# Reading a nanobody interface on 6-phosphogluconolactonase

A surface that mixes helices, strands and loops, with greasy side chains beside polar ones, poses a chemical problem: a binder must cover the nonpolar patches without stranding polar groups away from water. Here that surface belongs to 6-phosphogluconolactonase from Rhodobacterales, and the binder is a nanobody. All structures and outcomes below are computed, with each effect inferred by comparing predicted interfaces, so nothing is measured.

Target sequence: MTKLIKFSSVDILMKTLSSHVSNDLREALKINKMVSLSVPGGTTPSPFFDCLCNEDLEWQRVNILLSDERYLPENNIRSNTGLILKHLIQKKASPAKVVSFYDKNLSEEEFVNLNEPQMSALLPINVSVLGMGEDMHTASLFPDSDELTDALESDKTLHVVRPKSQPEARISLSGKALSSAKKTYVLILGEDKLNAYKMACSENSAKKAPIRVVFGSNTQVFWANKV

Starting nanobody: EVQLAESGGGLVEPGGSLRLSCAASGRIDEDYILGWGRQAPGKQRELVATIIYDGKAGYVDSVKGRFTISRDNAKNTVYLQMNSLKPEDTAVYYCNARPLRLFVGDDGSWGQGTQVTVSS

Modelled complex:
Amino acid sequence: MTKLIKFSSVDILMKTLSSHVSNDLREALKINKMVSLSVPGGTTPSPFFDCLCNEDLEWQRVNILLSDERYLPENNIRSNTGLILKHLIQKKASPAKVVSFYDKNLSEEEFVNLNEPQMSALLPINVSVLGMGEDMHTASLFPDSDELTDALESDKTLHVVRPKSQPEARISLSGKALSSAKKTYVLILGEDKLNAYKMACSENSAKKAPIRVVFGSNTQVFWANKV
Amino acid sequence: EVQLAESGGGLVEPGGSLRLSCAASGRIDEDYILGWGRQAPGKQRELVATIIYDGKAGYVDSVKGRFTISRDNAKNTVYLQMNSLKPEDTAVYYCNARPLRLFVGDDGSWGQGTQVTVSS
């Protein structure tokens, strides 16, 4: 059963999430040579990244993936890779290995086909941190995309997704890749996201509420009001 | 720095087979993706197959089922077995080594290339 944990402030939420994620990674390192952490983009996780990068951990043994990426170079303002370089790959976490979700010489489809072996080798993800949209999407698993059913049900790790409501093509982890994670945290802020989460709980379909693909006992939802 | 030397190119009839080899020197470990690309006249070089340290491989659709990439980690060698060759496979084939790092070079290291010609 997926647990909702409400925090009194964003600051407390982000510090607590940082502690939980670093502890889970530390435990996984006891039995694995390398561990994998998946993180989302967007402005919501930046304070979490600022906290996490200071955690004491053997970061050279951590592979960092995105849950999804806009297929754009790292120096573009909309790049999720650029965001994690700025906020997460800092301080103690600077030795972490970051998996690229973009190659200037490859089309989106070429990228996912050629990089499937590297990406599948990082599964199962040890710790996954996700956002959720007001449309109940996670990663780039958008309800309004033609690729959604294949991305939710496929055995492939990566999918190209072109949601109707978004300007760029996206590279996304598949529903199975996300659901296989050992531990999952869903980070959401504000009343609109809490209401969307409640709708996802009442919905019986991952096609209507893609966040449901990660629902289960290994998933915790961290929520605070924005103020 | 990785240095790459290809061999095994040649002239072959449609439907035929060739096996390309690439000897890698320098530090090749678990952090490297090895691959093969090709460049037909007047076109950009394209990666066609990749392989990671544990032997898992990726292919573009145009060669999937016909080409097989493999690596021998003990010999620092990567191979491309090309079966059911078609005239459109005619190109210079290049070996590639790319480190797994976000900021490592866009293109990695490439060999000098070996010509494959499929005459119709």

Numbering is sequential along each chain, rather than following an antibody scheme. Each variant is compared with the parent sequence, the best design up to that point.

## 1. G58S and F103D

Together, G58S in CDR2 and F103D in CDR3 are predicted to weaken binding. Gly58 only grazes target Asn113, Leu114 and Pro117, and Phe103 has no stable partner. The variant cannot be placed reliably, so neither replacement can be singled out. Both are dropped.

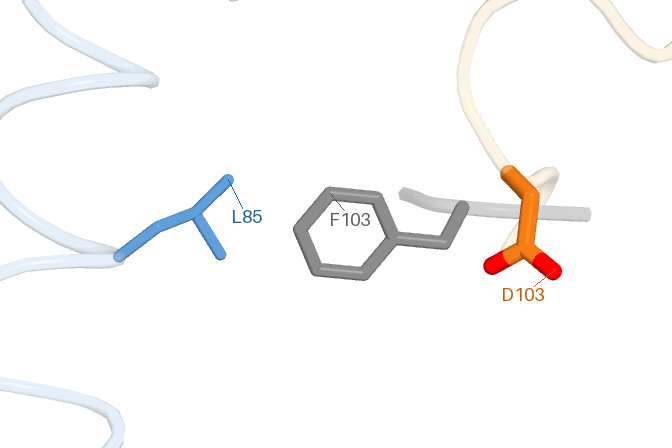
F103D near target Leu85, overlaid on the parent's pose, with the old side chain gray, the new one orange and target residues blue. Here and below, any dashes link polar atoms that lie close in one sampled model; the text counts only contacts that most of the models share.

## 2. T50D and K56A

The CDR2 pair T50D and K56A scores below the parent sequence. Thr50 rests on target Leu114 and hydrogen-bonds to its backbone, while Lys56 lies against target Pro117. No dependable pose emerges. A charge beside leucine or a shortened side chain beside proline could be responsible, and neither is kept.

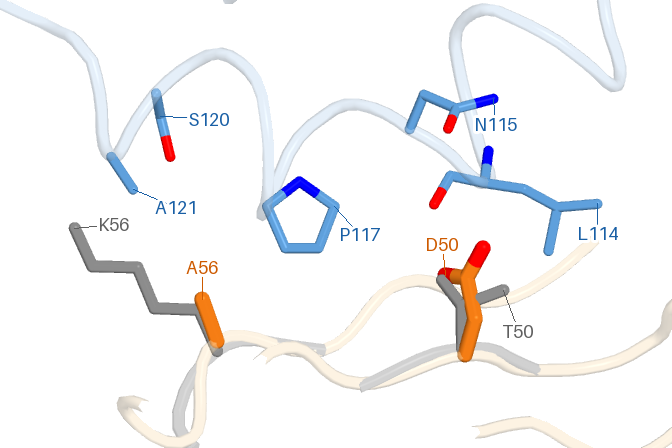
T50D and K56A overlaid on the parent's pose, near target Leu114 and Pro117.

## 3. R98F

Weaker binding is predicted for R98F in CDR3. Arg98 only brushes target Asp103, and the variant's placement is uncertain, so the contacts offer little explanation. Arginine stays.

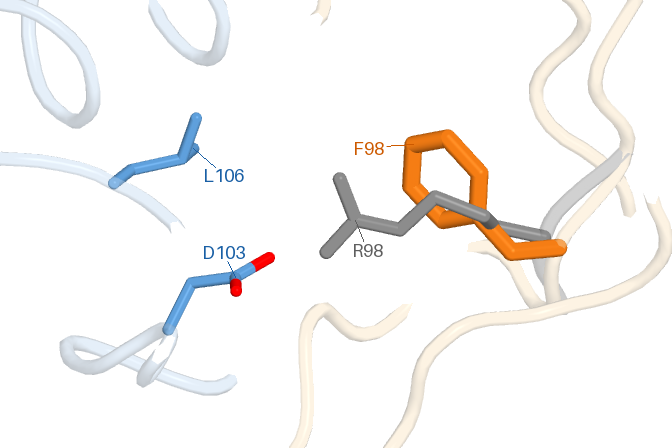
R98F overlaid on the parent's pose, with target Asp103 and Leu106.

## 4. R98H

R98H scores about level with the parent sequence, which is retained. This pose is also uncertain. Since histidine is tolerated and phenylalanine is not, polarity may matter more here than arginine's full charge.

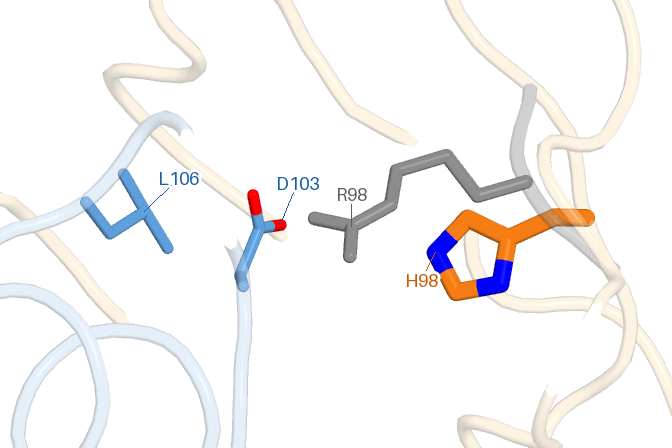
R98H with target Asp103 and Leu106.

## 5. D31W and K56D

Combining D31W in CDR1 with K56D in CDR2 is predicted to weaken binding. Asp31 has no consistent contact in the parent, whereas Lys56 lies on target Pro117. One replacement adds bulk and the other reverses a charge, but without a trustworthy pose the cause stays open. Both are discarded.

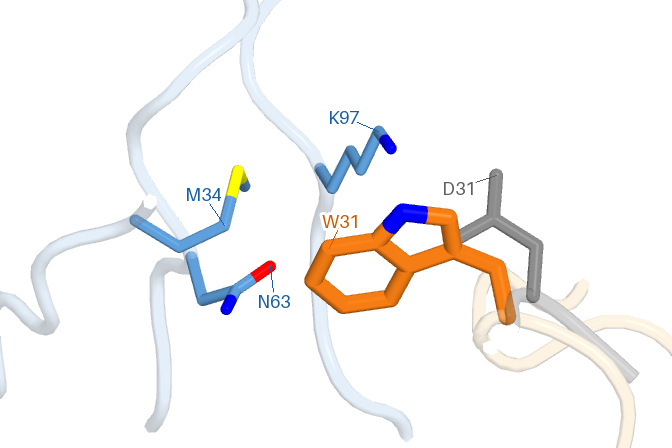
D31W with target Met34, Asn63 and Lys97.

## 6. R101W

R101W in CDR3 is predicted to strengthen binding. Arg101 hardly reaches target Val98, but Trp101 settles against target Ser36, Asn63, Val99 and Leu122. Its neighbors engage too: Leu102 meets target Phe111, and Phe103 meets target Asn63 and Val99. The broad indole ring probably covers this partly nonpolar patch better than a flexible, charged chain. This variant becomes the parent sequence.

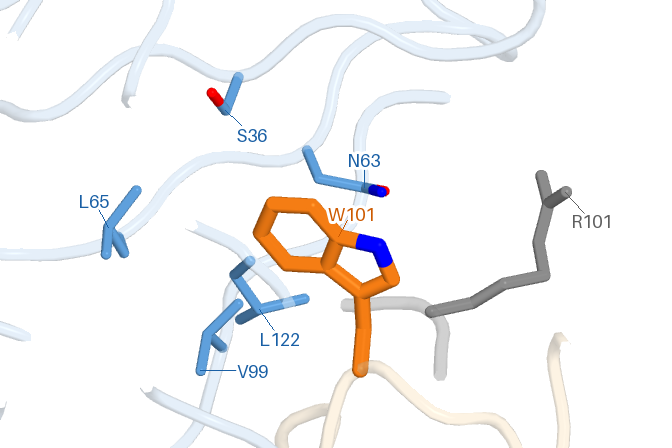
R101W with target Ser36, Asn63, Leu65, Val99 and Leu122, the old binder overlaid on the new pose.

## 7. L100I

With L100I in CDR3, the design scores above its parent. Leu100 lies against target Gln118 and Ala121; Ile100 contacts target Leu122 and makes a backbone hydrogen bond to Gln118. Branching nearer the backbone may position the loop better against this helix. Ile100 is carried forward.

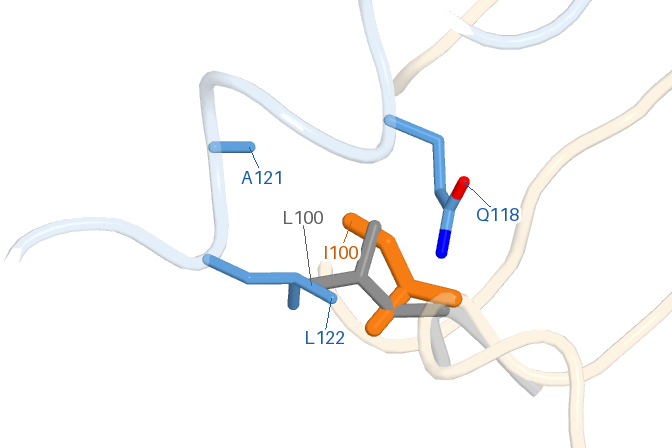
L100I with target Gln118, Ala121 and Leu122.

## 8. I33F

The CDR1 replacement I33F scores below the parent sequence. Both side chains contact target Gln118, but binder Ile100 now loses target Leu122. The larger ring may crowd the neighboring CDR3, so Ile33 stays.

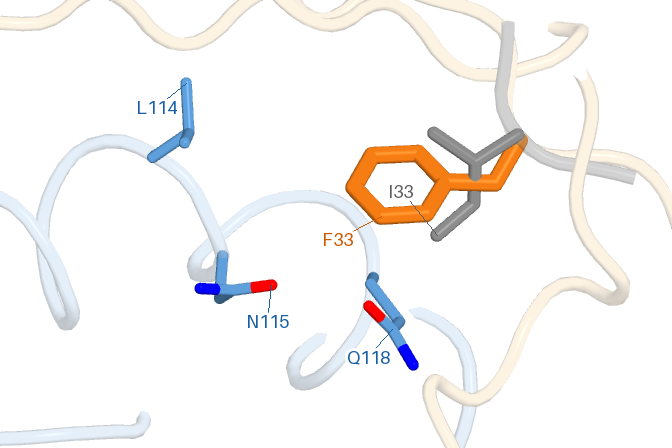
I33F with target Leu114, Asn115 and Gln118.

## 9. L102I

L102I in CDR3 is predicted to weaken binding sharply. Leu102 lies against target Asn115 and Gln118 and shares a backbone hydrogen bond with target Ser100. The variant has no reliable pose. Because the two residues are isomers, shape is the likely issue: the branching that suits position 100 may obstruct this fit. Leucine remains.

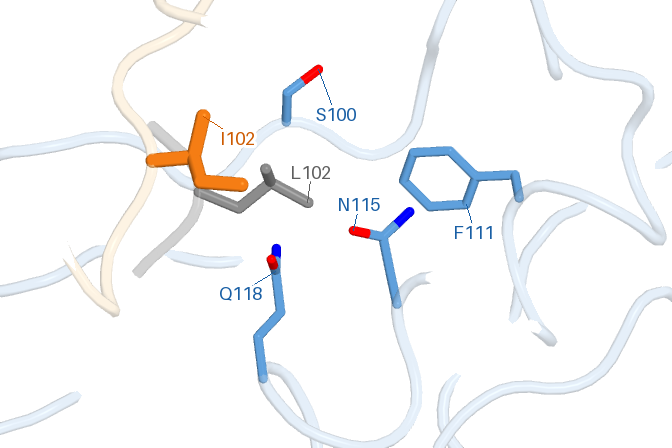
L102I with target Ser100, Phe111, Asn115 and Gln118.

## 10. I33V

I33V scores far above the parent sequence and is adopted. Val33 touches target Gln118 more lightly than Ile33 does, so the contacts alone do not explain the gain. Valine, isoleucine and phenylalanine rank from smallest to largest, which suggests that space here is limited.

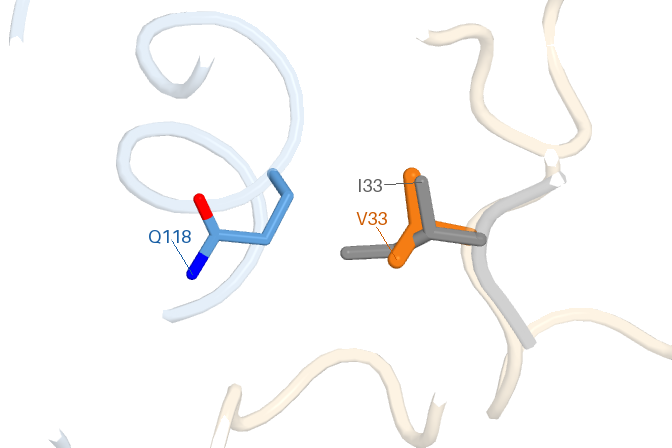
I33V with target Gln118.

## 11. P99L and F103Y

Stronger binding is predicted for the CDR3 pair P99L and F103Y. Neither Pro99 nor Leu99 holds a lasting target contact. Phe103 lies on target Asn63, Lys97 and Val99; Tyr103 keeps the first two and adds a hydrogen bond to Asn63. That bond may help, but so may removing proline's backbone constraint. Both replacements pass into the parent sequence.

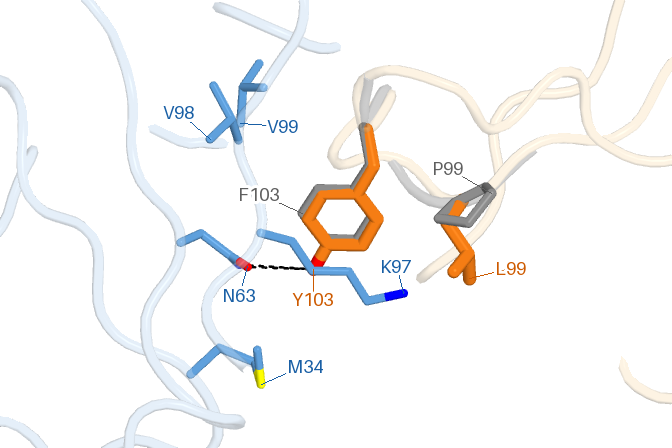
P99L and F103Y with target Met34, Asn63, Lys97, Val98 and Val99.

## 12. W101E

W101E falls far below the parent sequence and is rejected. Where Trp101 fits against target Ser36, Asn63, Val99 and Leu122, Glu101 only skims Asn63, Val99, Ser100 and Leu122. Binder Ile100 also loses Leu122. Like arginine, glutamate seems a poor cover for this patch, whatever the sign of the charge.

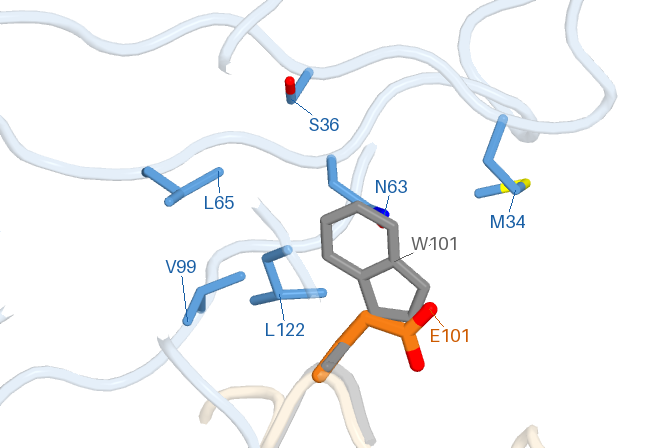
W101E with target Ser36, Asn63, Val99 and Leu122.

## 13. Y103D

Predicted binding weakens greatly with Y103D. The aspartate keeps none of tyrosine's contacts with target Asn63 and Lys97, and the pose shifts. Binder Arg98 gains a salt bridge to the target's own Asp103, while Trp101 and Leu102 reach target Lys97 and Leu85. However, Trp101 loses target Ser36 and Val99, and Ile100 loses target Leu122. The ring probably helps seat the whole loop, and Tyr103 stays.

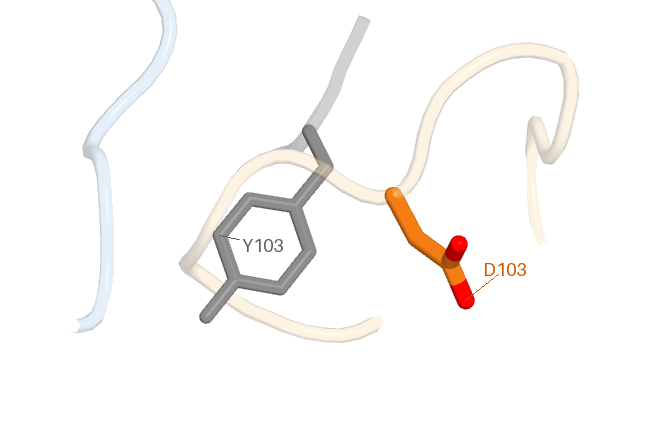
Y103D with the old binder overlaid on the new pose and no target residue close enough to draw.

## 14. T50W

T50W in CDR2 scores far below the parent sequence and is dropped. The model cannot place the variant with confidence. Tryptophan is much larger than threonine and lacks its hydroxyl, so it probably disrupts the close, hydrogen-bonded fit against target Leu114.

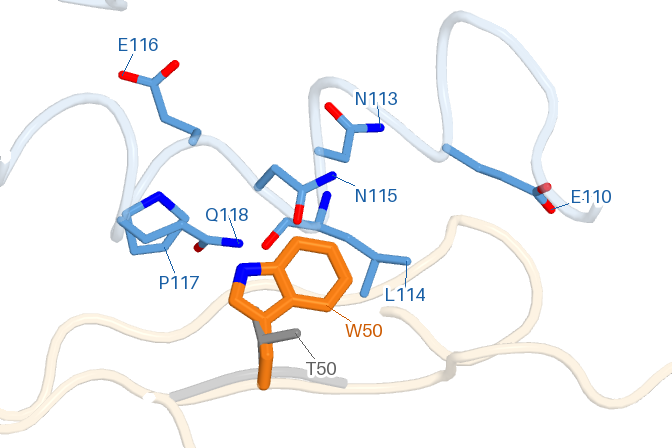
T50W overlaid on the parent's pose, beside target Glu110 and Asn113 through Gln118.

## 15. I100V and Y103N

The CDR3 replacements I100V and Y103N are together predicted to weaken binding. Val100 gives up target Leu122 and scarcely meets target Gln118, and Asn103 loses tyrosine's contacts with target Asn63 and Lys97. Trp101 also parts from target Ser36, Val99 and Leu122. Either smaller side chain could unseat the loop, and neither is kept.

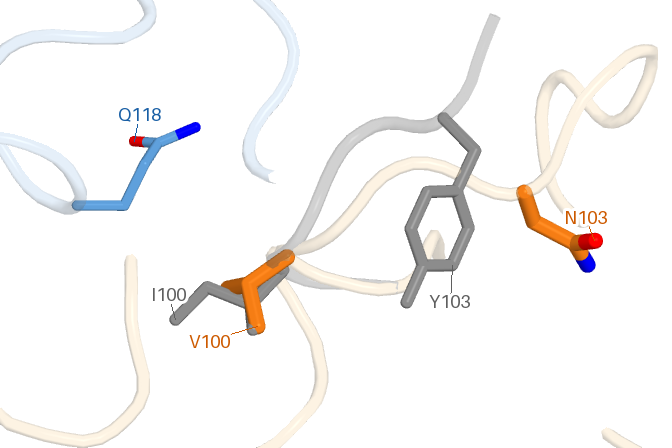
I100V and Y103N near target Gln118, the old binder overlaid on the new pose.

## 16. T50P and R98H

Pairing T50P in CDR2 with R98H in CDR3 gives a variant that scores far below its parent, and it is set aside. In the parent, Thr50 grips target Leu114 and Arg98 just grazes target Asn115; the variant has no credible pose. Proline, which removes the hydroxyl and restricts the backbone, is the likelier cause, although R98H was neutral only in an earlier parent.

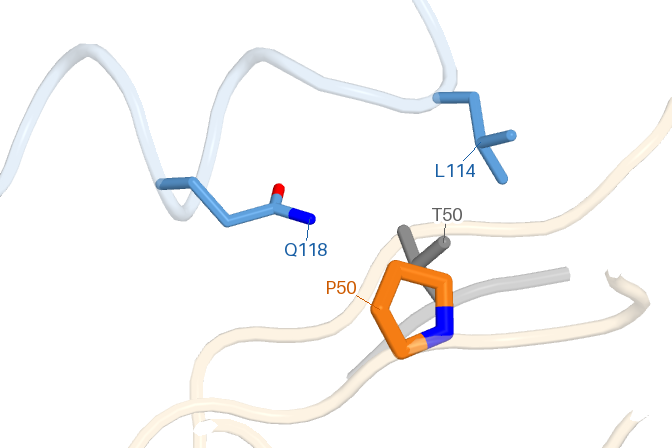
T50P with target Leu114 and Gln118.

## What the target asks of a binder

The best design comes from variant 11 and carries I33V, P99L, L100I, R101W and F103Y. It scores far above the starting nanobody, with a confidently predicted interface.

Final sequence: EVQLAESGGGLVEPGGSLRLSCAASGRIDEDYVLGWGRQAPGKQRELVATIIYDGKAGYVDSVKGRFTISRDNAKNTVYLQMNSLKPEDTAVYYCNARLIWLYVGDDGSWGQGTQVTVSS

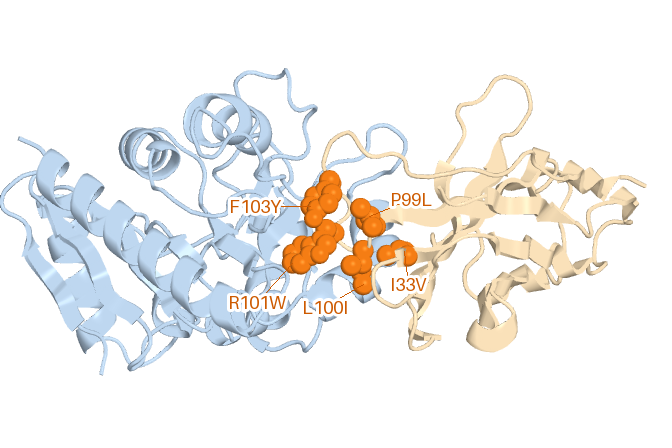
The final complex, with the target pale blue, the binder pale orange and the replaced side chains as orange spheres.

The predictions favor a CDR3 that bridges the target's strands and helix with closely fitted, uncharged side chains. They favor isoleucine at 100 against target Gln118 and Leu122, and tryptophan at 101 over target Ser36, Asn63, Val99 and Leu122. Leucine suits 102, and an aromatic ring suits 103, beside target Asn63 and Lys97. Backbone hydrogen bonds from binder Leu102 and Val104 to target Ser100 and Val98 secure the loop.

Outside CDR3, the predictions favor a small valine at 33, against target Gln118, and retaining threonine at 50, against target Leu114. Binder Ile52 and Val60 extend the helix contact, and binder Asp31 forms a salt bridge with target Lys33. Binder Glu46 remains close to target Glu110, a possible repulsion that no variant tests.

The choices to avoid, on these predictions, are charge at 101, aspartate at 103, isoleucine at 102, phenylalanine at 98, and bulky rings at 33 or 50.